Designing a minibinder against a Thermococcus HEPN domain-containing protein

This site on a HEPN domain-containing protein from Thermococcus posed a problem of mixed chemistry. A helix displayed aromatic and acidic side chains, while a neighbouring strand offered backbone hydrogen bonds amid basic residues. A binder had to cover nonpolar surface without leaving charged groups stranded away from water.

Target sequence: MEVAKYSLWDMLDSLKGAEDRNDPSSGYLYHLALSRALEVYSKFLGVEIPPASKVCHLFGDKGFRKAYMFGEFPDREFVGLFLNALERSKAENLERVITHIFKRMGGFNINGWRLRTKALDSL

Starting binder, 65 residues: MFIIDFTRENSSRVNGFLIRYLELAEERGIVVEVPFQRDGDRRRLEFRDEEGQITDAEARALLRQ

Here is the predicted structure of the unmutated complex.
């Protein structure tokens, strides 16, 4: 979980750099990072990851969600932030998504970040 | 201890190494502490393996992957 948050922070930071340079890859990186955020947060919540081709429909239409036999995503604020980020591909909108999930996942601060493995817990 | 100094430019390669190093540590049941530091554009990850159970040579091999 801590590695996933660090990696998302790094993708967002790289995206900000790419946007500042007007790098053609910024749109590609944006959608990769947004997809990764959905994957990480879905796994944290213990829910099925919405498939990319259906995510807008599953998030926005209860009837379709029921017909697709998919559970309601258990964070309505995230759904709103995610759909907005899909509509407006700007680093600031991705940052709102990532900041939200970091708060839900116990917080994140890159300053003083450190990871400690717990080998005993793994046994 | 294994130290990687890097920048935003190559941070994605360093993320790959971080994942591989942690997978190895888990496989071997090793406790590792990994502080992150930055100063402007310069960044550092330190891989603190108290008993030296992952050698510098092994870490460099993971980095080359």
């Amino acid at each position: 979980m801590e590695v996933a948050k660090y990696s998302l922070w790094d993708m967002l930071d790289s995206l900000k750099g790419a946007e500042d340079r007007n790098d053609p890859s910024s749109g590609y990186l944006y959608h990769l990072a947004l997809s990764r955020a959905l994957e990480v947060y879905s796994k944290f919540l213990g829910v099925e990851i919405p498939p990319a081709s259906k995510v807008c429909h599953l998030f926005g239409d209860k009837g379709f969600r029921k017909a697709y036999m998919f559970g309601e995503f258990p964070d309505r604020e995230f759904v709103g932030l995610f759909l907005n980020a899909l509509e407006r591909s700007k680093a600031e909108n991705l940052e709102r998504v990532i900041t939200h999930i970091f708060k839900r996942m116990g917080g994140f601060n890159i300053n003083g970040w450190r990871l400690r493995t717990k080998a005993l817990d793994s046994l | 201890m294994f130290i990687i100094d890097f920048t935003r430019e190559n941070s994605s390669r360093v993320n790959g190494f971080l994942i591989r190093y942690l997978e190895l540590a888990e496989e071997r049941g090793i406790v590792v502490e990994v502080p992150f530091q930055r100063d402007g554009d310069r960044r550092r990850l330190e891989f603190r393996d108290e008993e030296g159970q992952i050698t510098d040579a092994e870490a460099r091999a993971l980095l080359r992957q």

All structures and binding outcomes here came from computation, not experiment. Each candidate was made from, and compared with, the working design, meaning the best one so far. Residues belong to the binder unless marked as the target's.

1. The first candidate combined F36->I and R43->H. F36, on strand 2, lay against target Y6, W9, I110 and W113, and R43, on strand 3, formed salt bridges with target D10 and D13. The predicted effect was strongly negative, and no reliable bound arrangement emerged. Losing the large ring, the dependable positive charge, or both could have been responsible.

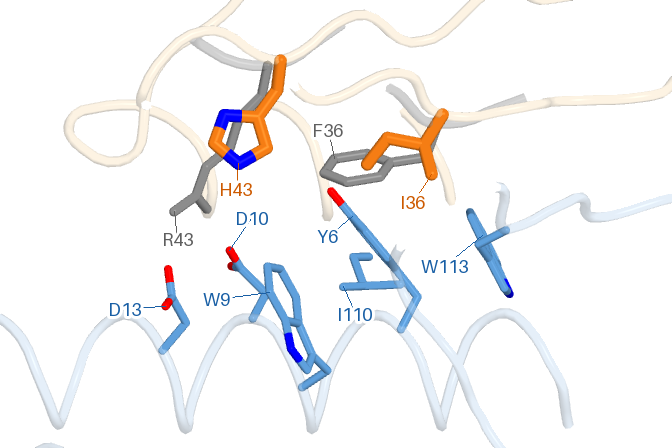
F36->I and R43->H near target Y6, W9, D10, D13, I110 and W113, with old side chains gray, new ones orange and target residues blue. Only one of the repeated predictions is pictured each time, with dashes for its possible hydrogen bonds; the description keeps to bonds found in a majority of the models.

2. G29->D placed an acid at a loop position that had only grazed target A119. It was predicted to be tolerated, with no clear gain, and was not kept. D29 formed a salt bridge with target K118, perhaps worth little in competition with water.

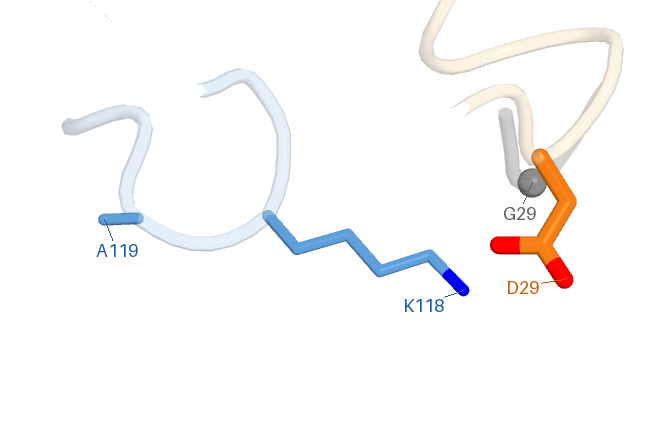
G29->D beside target K118 and A119.

3. N15->L was paired with I30->A. N15, on helix 1, touched and hydrogen-bonded to target D10, while loop residue I30 bonded to target T117 through its backbone. The pair was predicted to be advantageous, and both edits entered the working design. L15 rested against target Y6 and S7, and A30 kept the backbone bond. Leucine covering an aromatic surface was a plausible reason, although neither edit was tested alone.

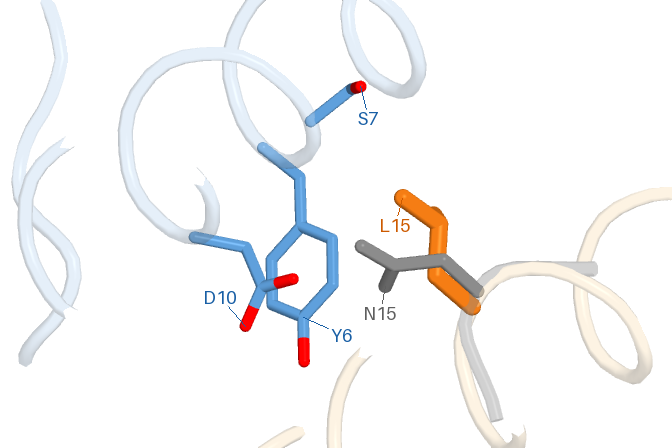
N15->L with target Y6, S7 and D10.

4. R8->Y replaced a loop arginine that touched target G17 and held target D13 by both a salt bridge and a hydrogen bond to its backbone. This was predicted to be damaging. Y8 lay against target R21 instead, and R38 lost a hydrogen bond to target N111. A neutral ring probably could not replace arginine beside an acid.

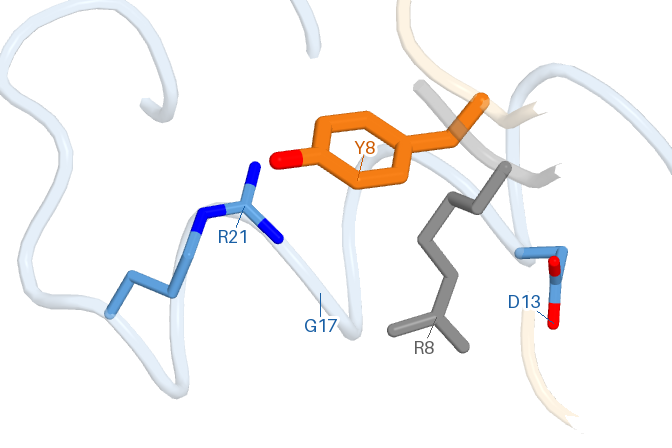
R8->Y among target D13, G17 and R21.

5. R8->K changed the same partner of target D13, while L22->A shortened a helix 1 residue resting on target L115. The predicted effect was negative. K8 kept the salt bridge but not the backbone bond, A22 scarcely reached the target, and E50 lost its salt bridge to target R116. Either weaker hydrogen bonding or reduced nonpolar contact might have accounted for this.

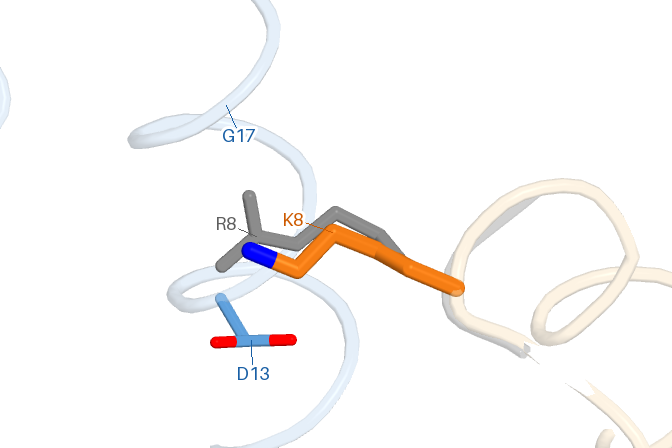
R8->K near target D13 and G17.

6. E33->Y and R48->E altered the surroundings of target R114, which formed a salt bridge with E33 on strand 2 and lay near the like charge of R48 on strand 3. Together they were predicted to be severely damaging, and the binder could not be placed with confidence. An acid at position 48 apparently could not substitute for one at 33, though the edits' separate effects were unknown.

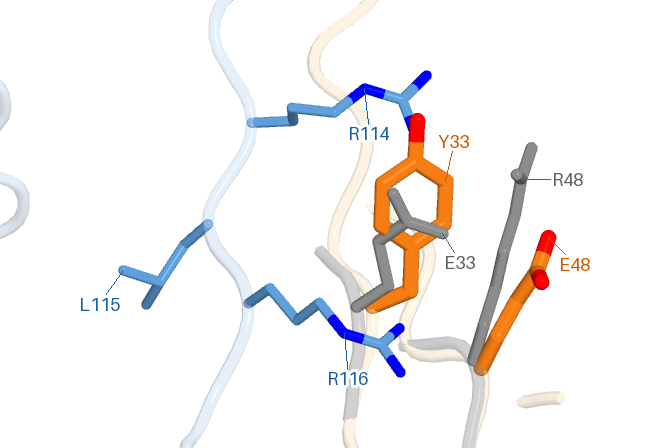
E33->Y and R48->E laid onto the earlier design's pose, with target R114, L115 and R116.

7. Two helix 1 edits came together, S11->A and A25->I. S11 hydrogen-bonded to target D10, whereas A25 had no consistent partner. A strongly negative effect was predicted, with no dependable model of the complex. The missing hydroxyl and crowding by isoleucine were both possible causes.

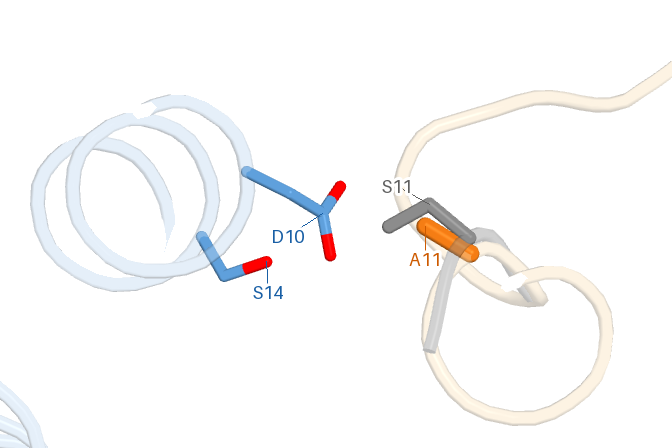
S11->A superimposed on the earlier design's pose, beside target D10 and S14.

8. R8->Y returned with R48->K, changing the arginines beside target D13 and R114 respectively. This candidate was predicted to be severely damaging. Y8 again moved to target R21, the bond from R38 to target N111 disappeared, and K48 made no lasting contact. The penalty exceeded that of R8->Y alone, suggesting an added cost from R48->K that the contacts did not explain.

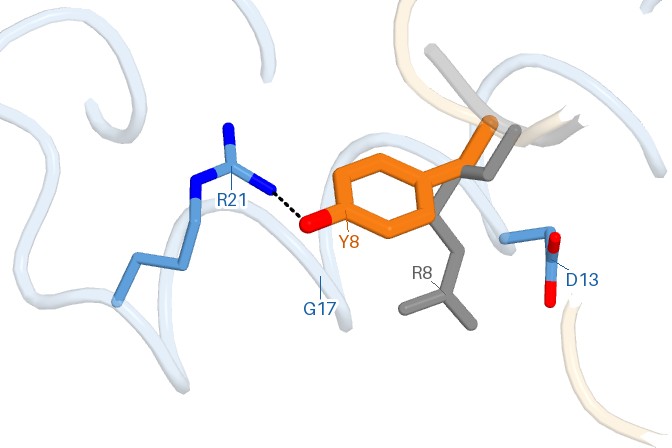
R8->Y with target D13, G17 and R21.

9. P35->V replaced a strand 2 proline lying against target R114. The predicted effect was positive, and the edit joined the working design. V35 still touched target R114, while V31 gained contact with target R116 and V34 with target L115. E33 and F36 gave up packing against target R114 and W9 respectively. Valine suits an extended backbone better than proline, so it may have improved the pairing between binder and target strands.

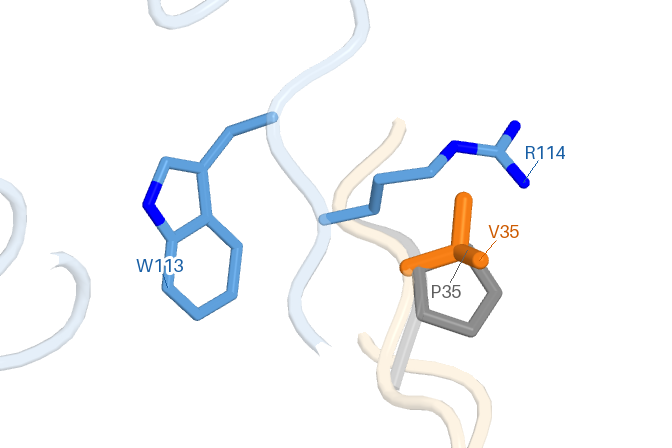
P35->V beside target W113 and R114.

10. V34->Y enlarged a strand 2 residue that touched target W113 and L115 and bonded to the latter backbone to backbone. It was predicted to be highly damaging. Y34 preserved those contacts, and some packing appeared elsewhere, but L22 left target L115, V31 left target A119, and R8 lost its bond to the backbone of target D13. The bulky ring probably displaced its neighbours.

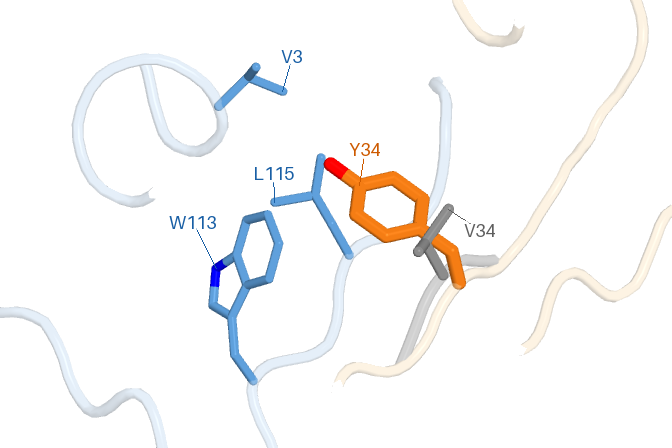
V34->Y among target V3, W113 and L115.

11. R8->K and S11->A changed the partners of target D13 and D10 respectively. Their predicted effect was negative. K8 retained both the salt bridge and the backbone bond, whereas A11 only brushed target D10. This pointed toward the lost serine hydroxyl, without excluding a cost from lysine.

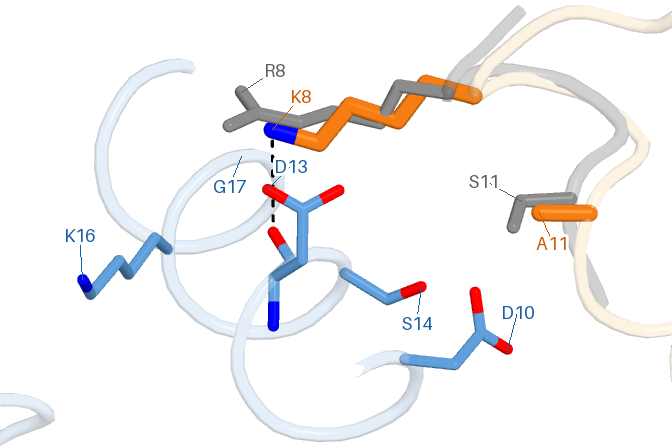
R8->K and S11->A facing target D10, D13, S14, K16 and G17.

12. E50->A removed a loop acid paired with target R116. The edit was predicted to be tolerated but offered no advantage, so E50 stayed. A50 had no regular target contact, suggesting that the salt bridge had contributed little.

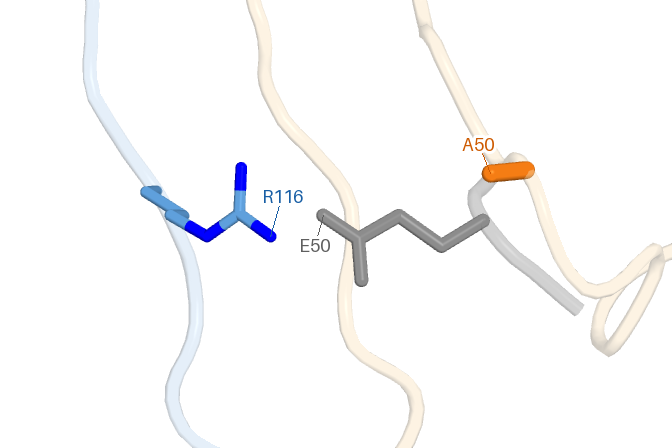
E50->A near target R116.

13. L15->G and A25->D both fell in helix 1, where L15 touched target Y6, S7 and D10, and A25 just reached target T117. The combination was predicted to be damaging. G15 lost leucine's contacts, although D25 gained a hydrogen bond to target T117. Glycine could have cost both packing and helix stability, but the aspartate might also have contributed.

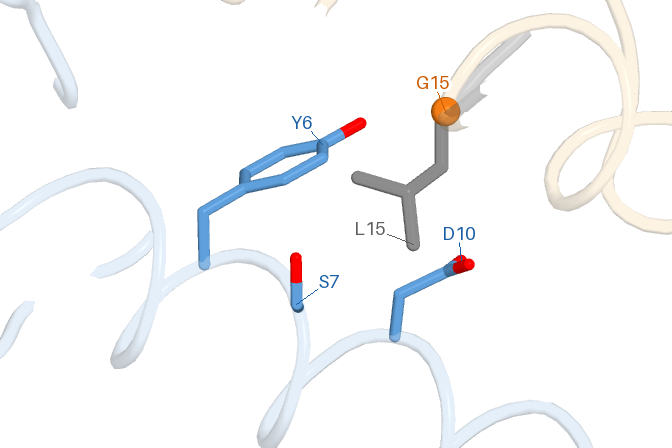
L15->G opposite target Y6, S7 and D10.

14. A25->Q alone lengthened the side chain that skimmed target T117. A negative effect was predicted. Q25 found no stable partner, and although V32 gained packing against target T117, V31 and V34 lost theirs against target R116 and L115. A larger residue here may have disturbed the neighbouring strand, consistent with the candidates carrying isoleucine or aspartate.

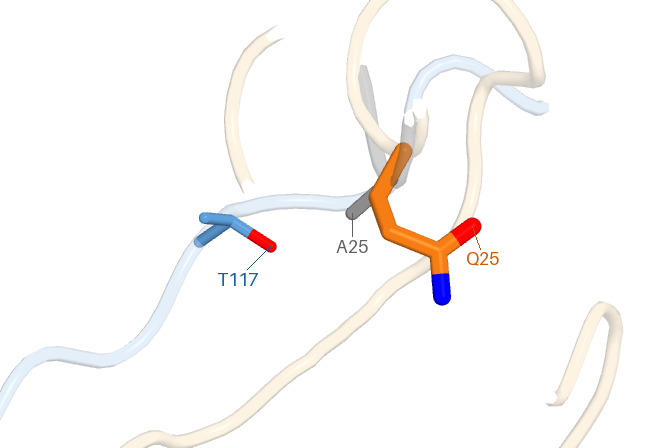
A25->Q beside target T117.

15. V34->I came with L45->F. V34 lay against target W113 and L115, while L45, on strand 3, hardly reached target Y6 and W113. The pair was predicted to be tolerated, and the working design stayed unchanged. F45 engaged both aromatic residues, but I34 kept only its backbone bond, and L18 lost contact with target Y6. Gains and losses may have cancelled.

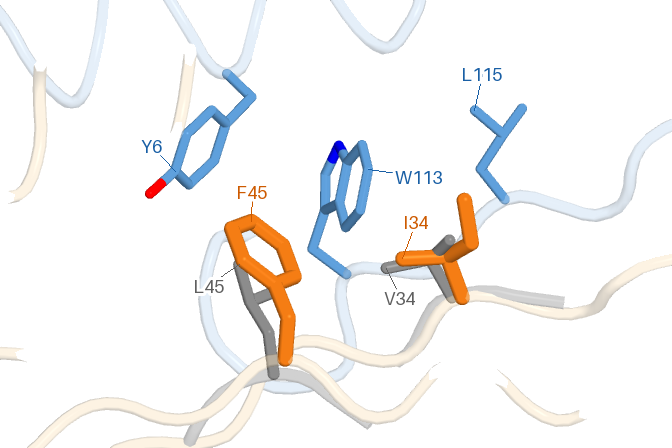
V34->I and L45->F with target Y6, W113 and L115.

16. L18->Y and E50->M changed a helix 1 contact with target Y6 and the salt bridge to target R116. The predicted effect was strongly negative. Y18 reached target Y6 and W113, but M50 found no partner, and L22 and V34 lost their packing against target L115. Since removing the acid had been tolerated, crowding by tyrosine seemed the likelier cause, though it was not isolated.

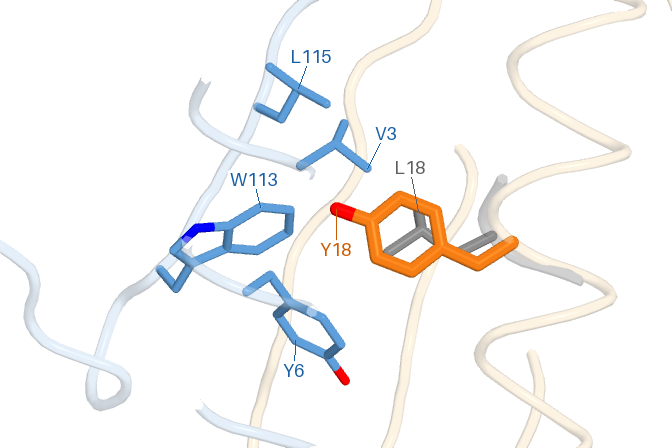
L18->Y among target V3, Y6, W113 and L115.

17. L18->H was combined with F36->Y. Both old residues touched target Y6, and F36 also met target I110 and W113. The candidate was predicted to be severely damaging. H18 added contact with target W113 and Y36 with target W9, while V34 lost packing against target L115 and R38 its bond to target N111. Either edit might have buried a polar group without a suitable partner.

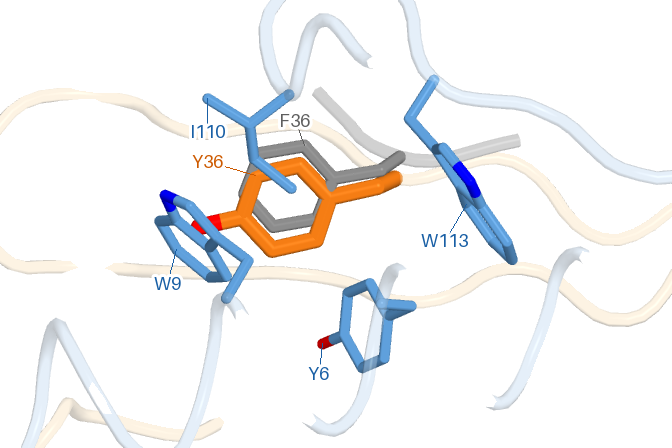
F36->Y with target Y6, W9, I110 and W113.

The best design overall was candidate 9, carrying N15->L, I30->A and P35->V. Its predicted binding was far better than that of the starting binder, and its interface was modelled with confidence.

Final sequence: MFIIDFTRENSSRVLGFLIRYLELAEERGAVVEVVFQRDGDRRRLEFRDEEGQITDAEARALLRQ

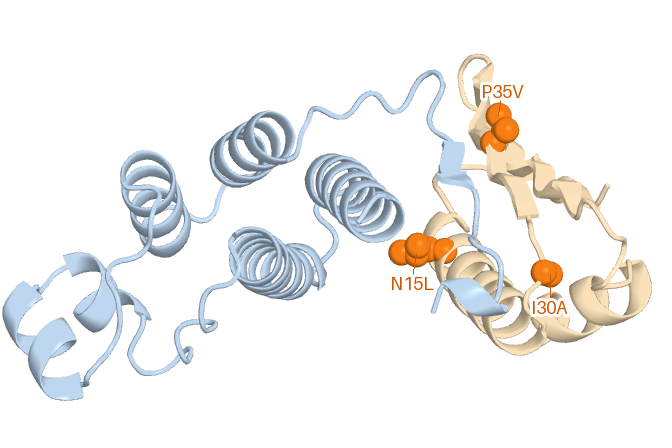
The final complex, with the target pale blue, the binder pale orange and side chains that differ from the start as orange spheres.

The predictions favored a binder whose strand 2 paired with the target backbone, joining V32, V34 and F36 to target T117, L115 and W113, with valine preferred to proline at position 35. Around this pairing they favored nonpolar side chains: L15 and L18 against target Y6, L22 against target L115, and F36 among the target's aromatic residues. The best polar arrangement placed R8 and R43 at target D13, S11 at target D10, and E33 at target R114, although several of these positions were edited only in pairs.

Adding or removing a salt bridge at loop positions 29 and 50 made little predicted difference. The predictions disfavored tyrosine at 8 or 34 and glutamine at 25, and, less certainly, glycine at 15 and polar rings at 18 or 36. They favored side chains that fitted without displacing their neighbours over larger ones that merely reached more of the target.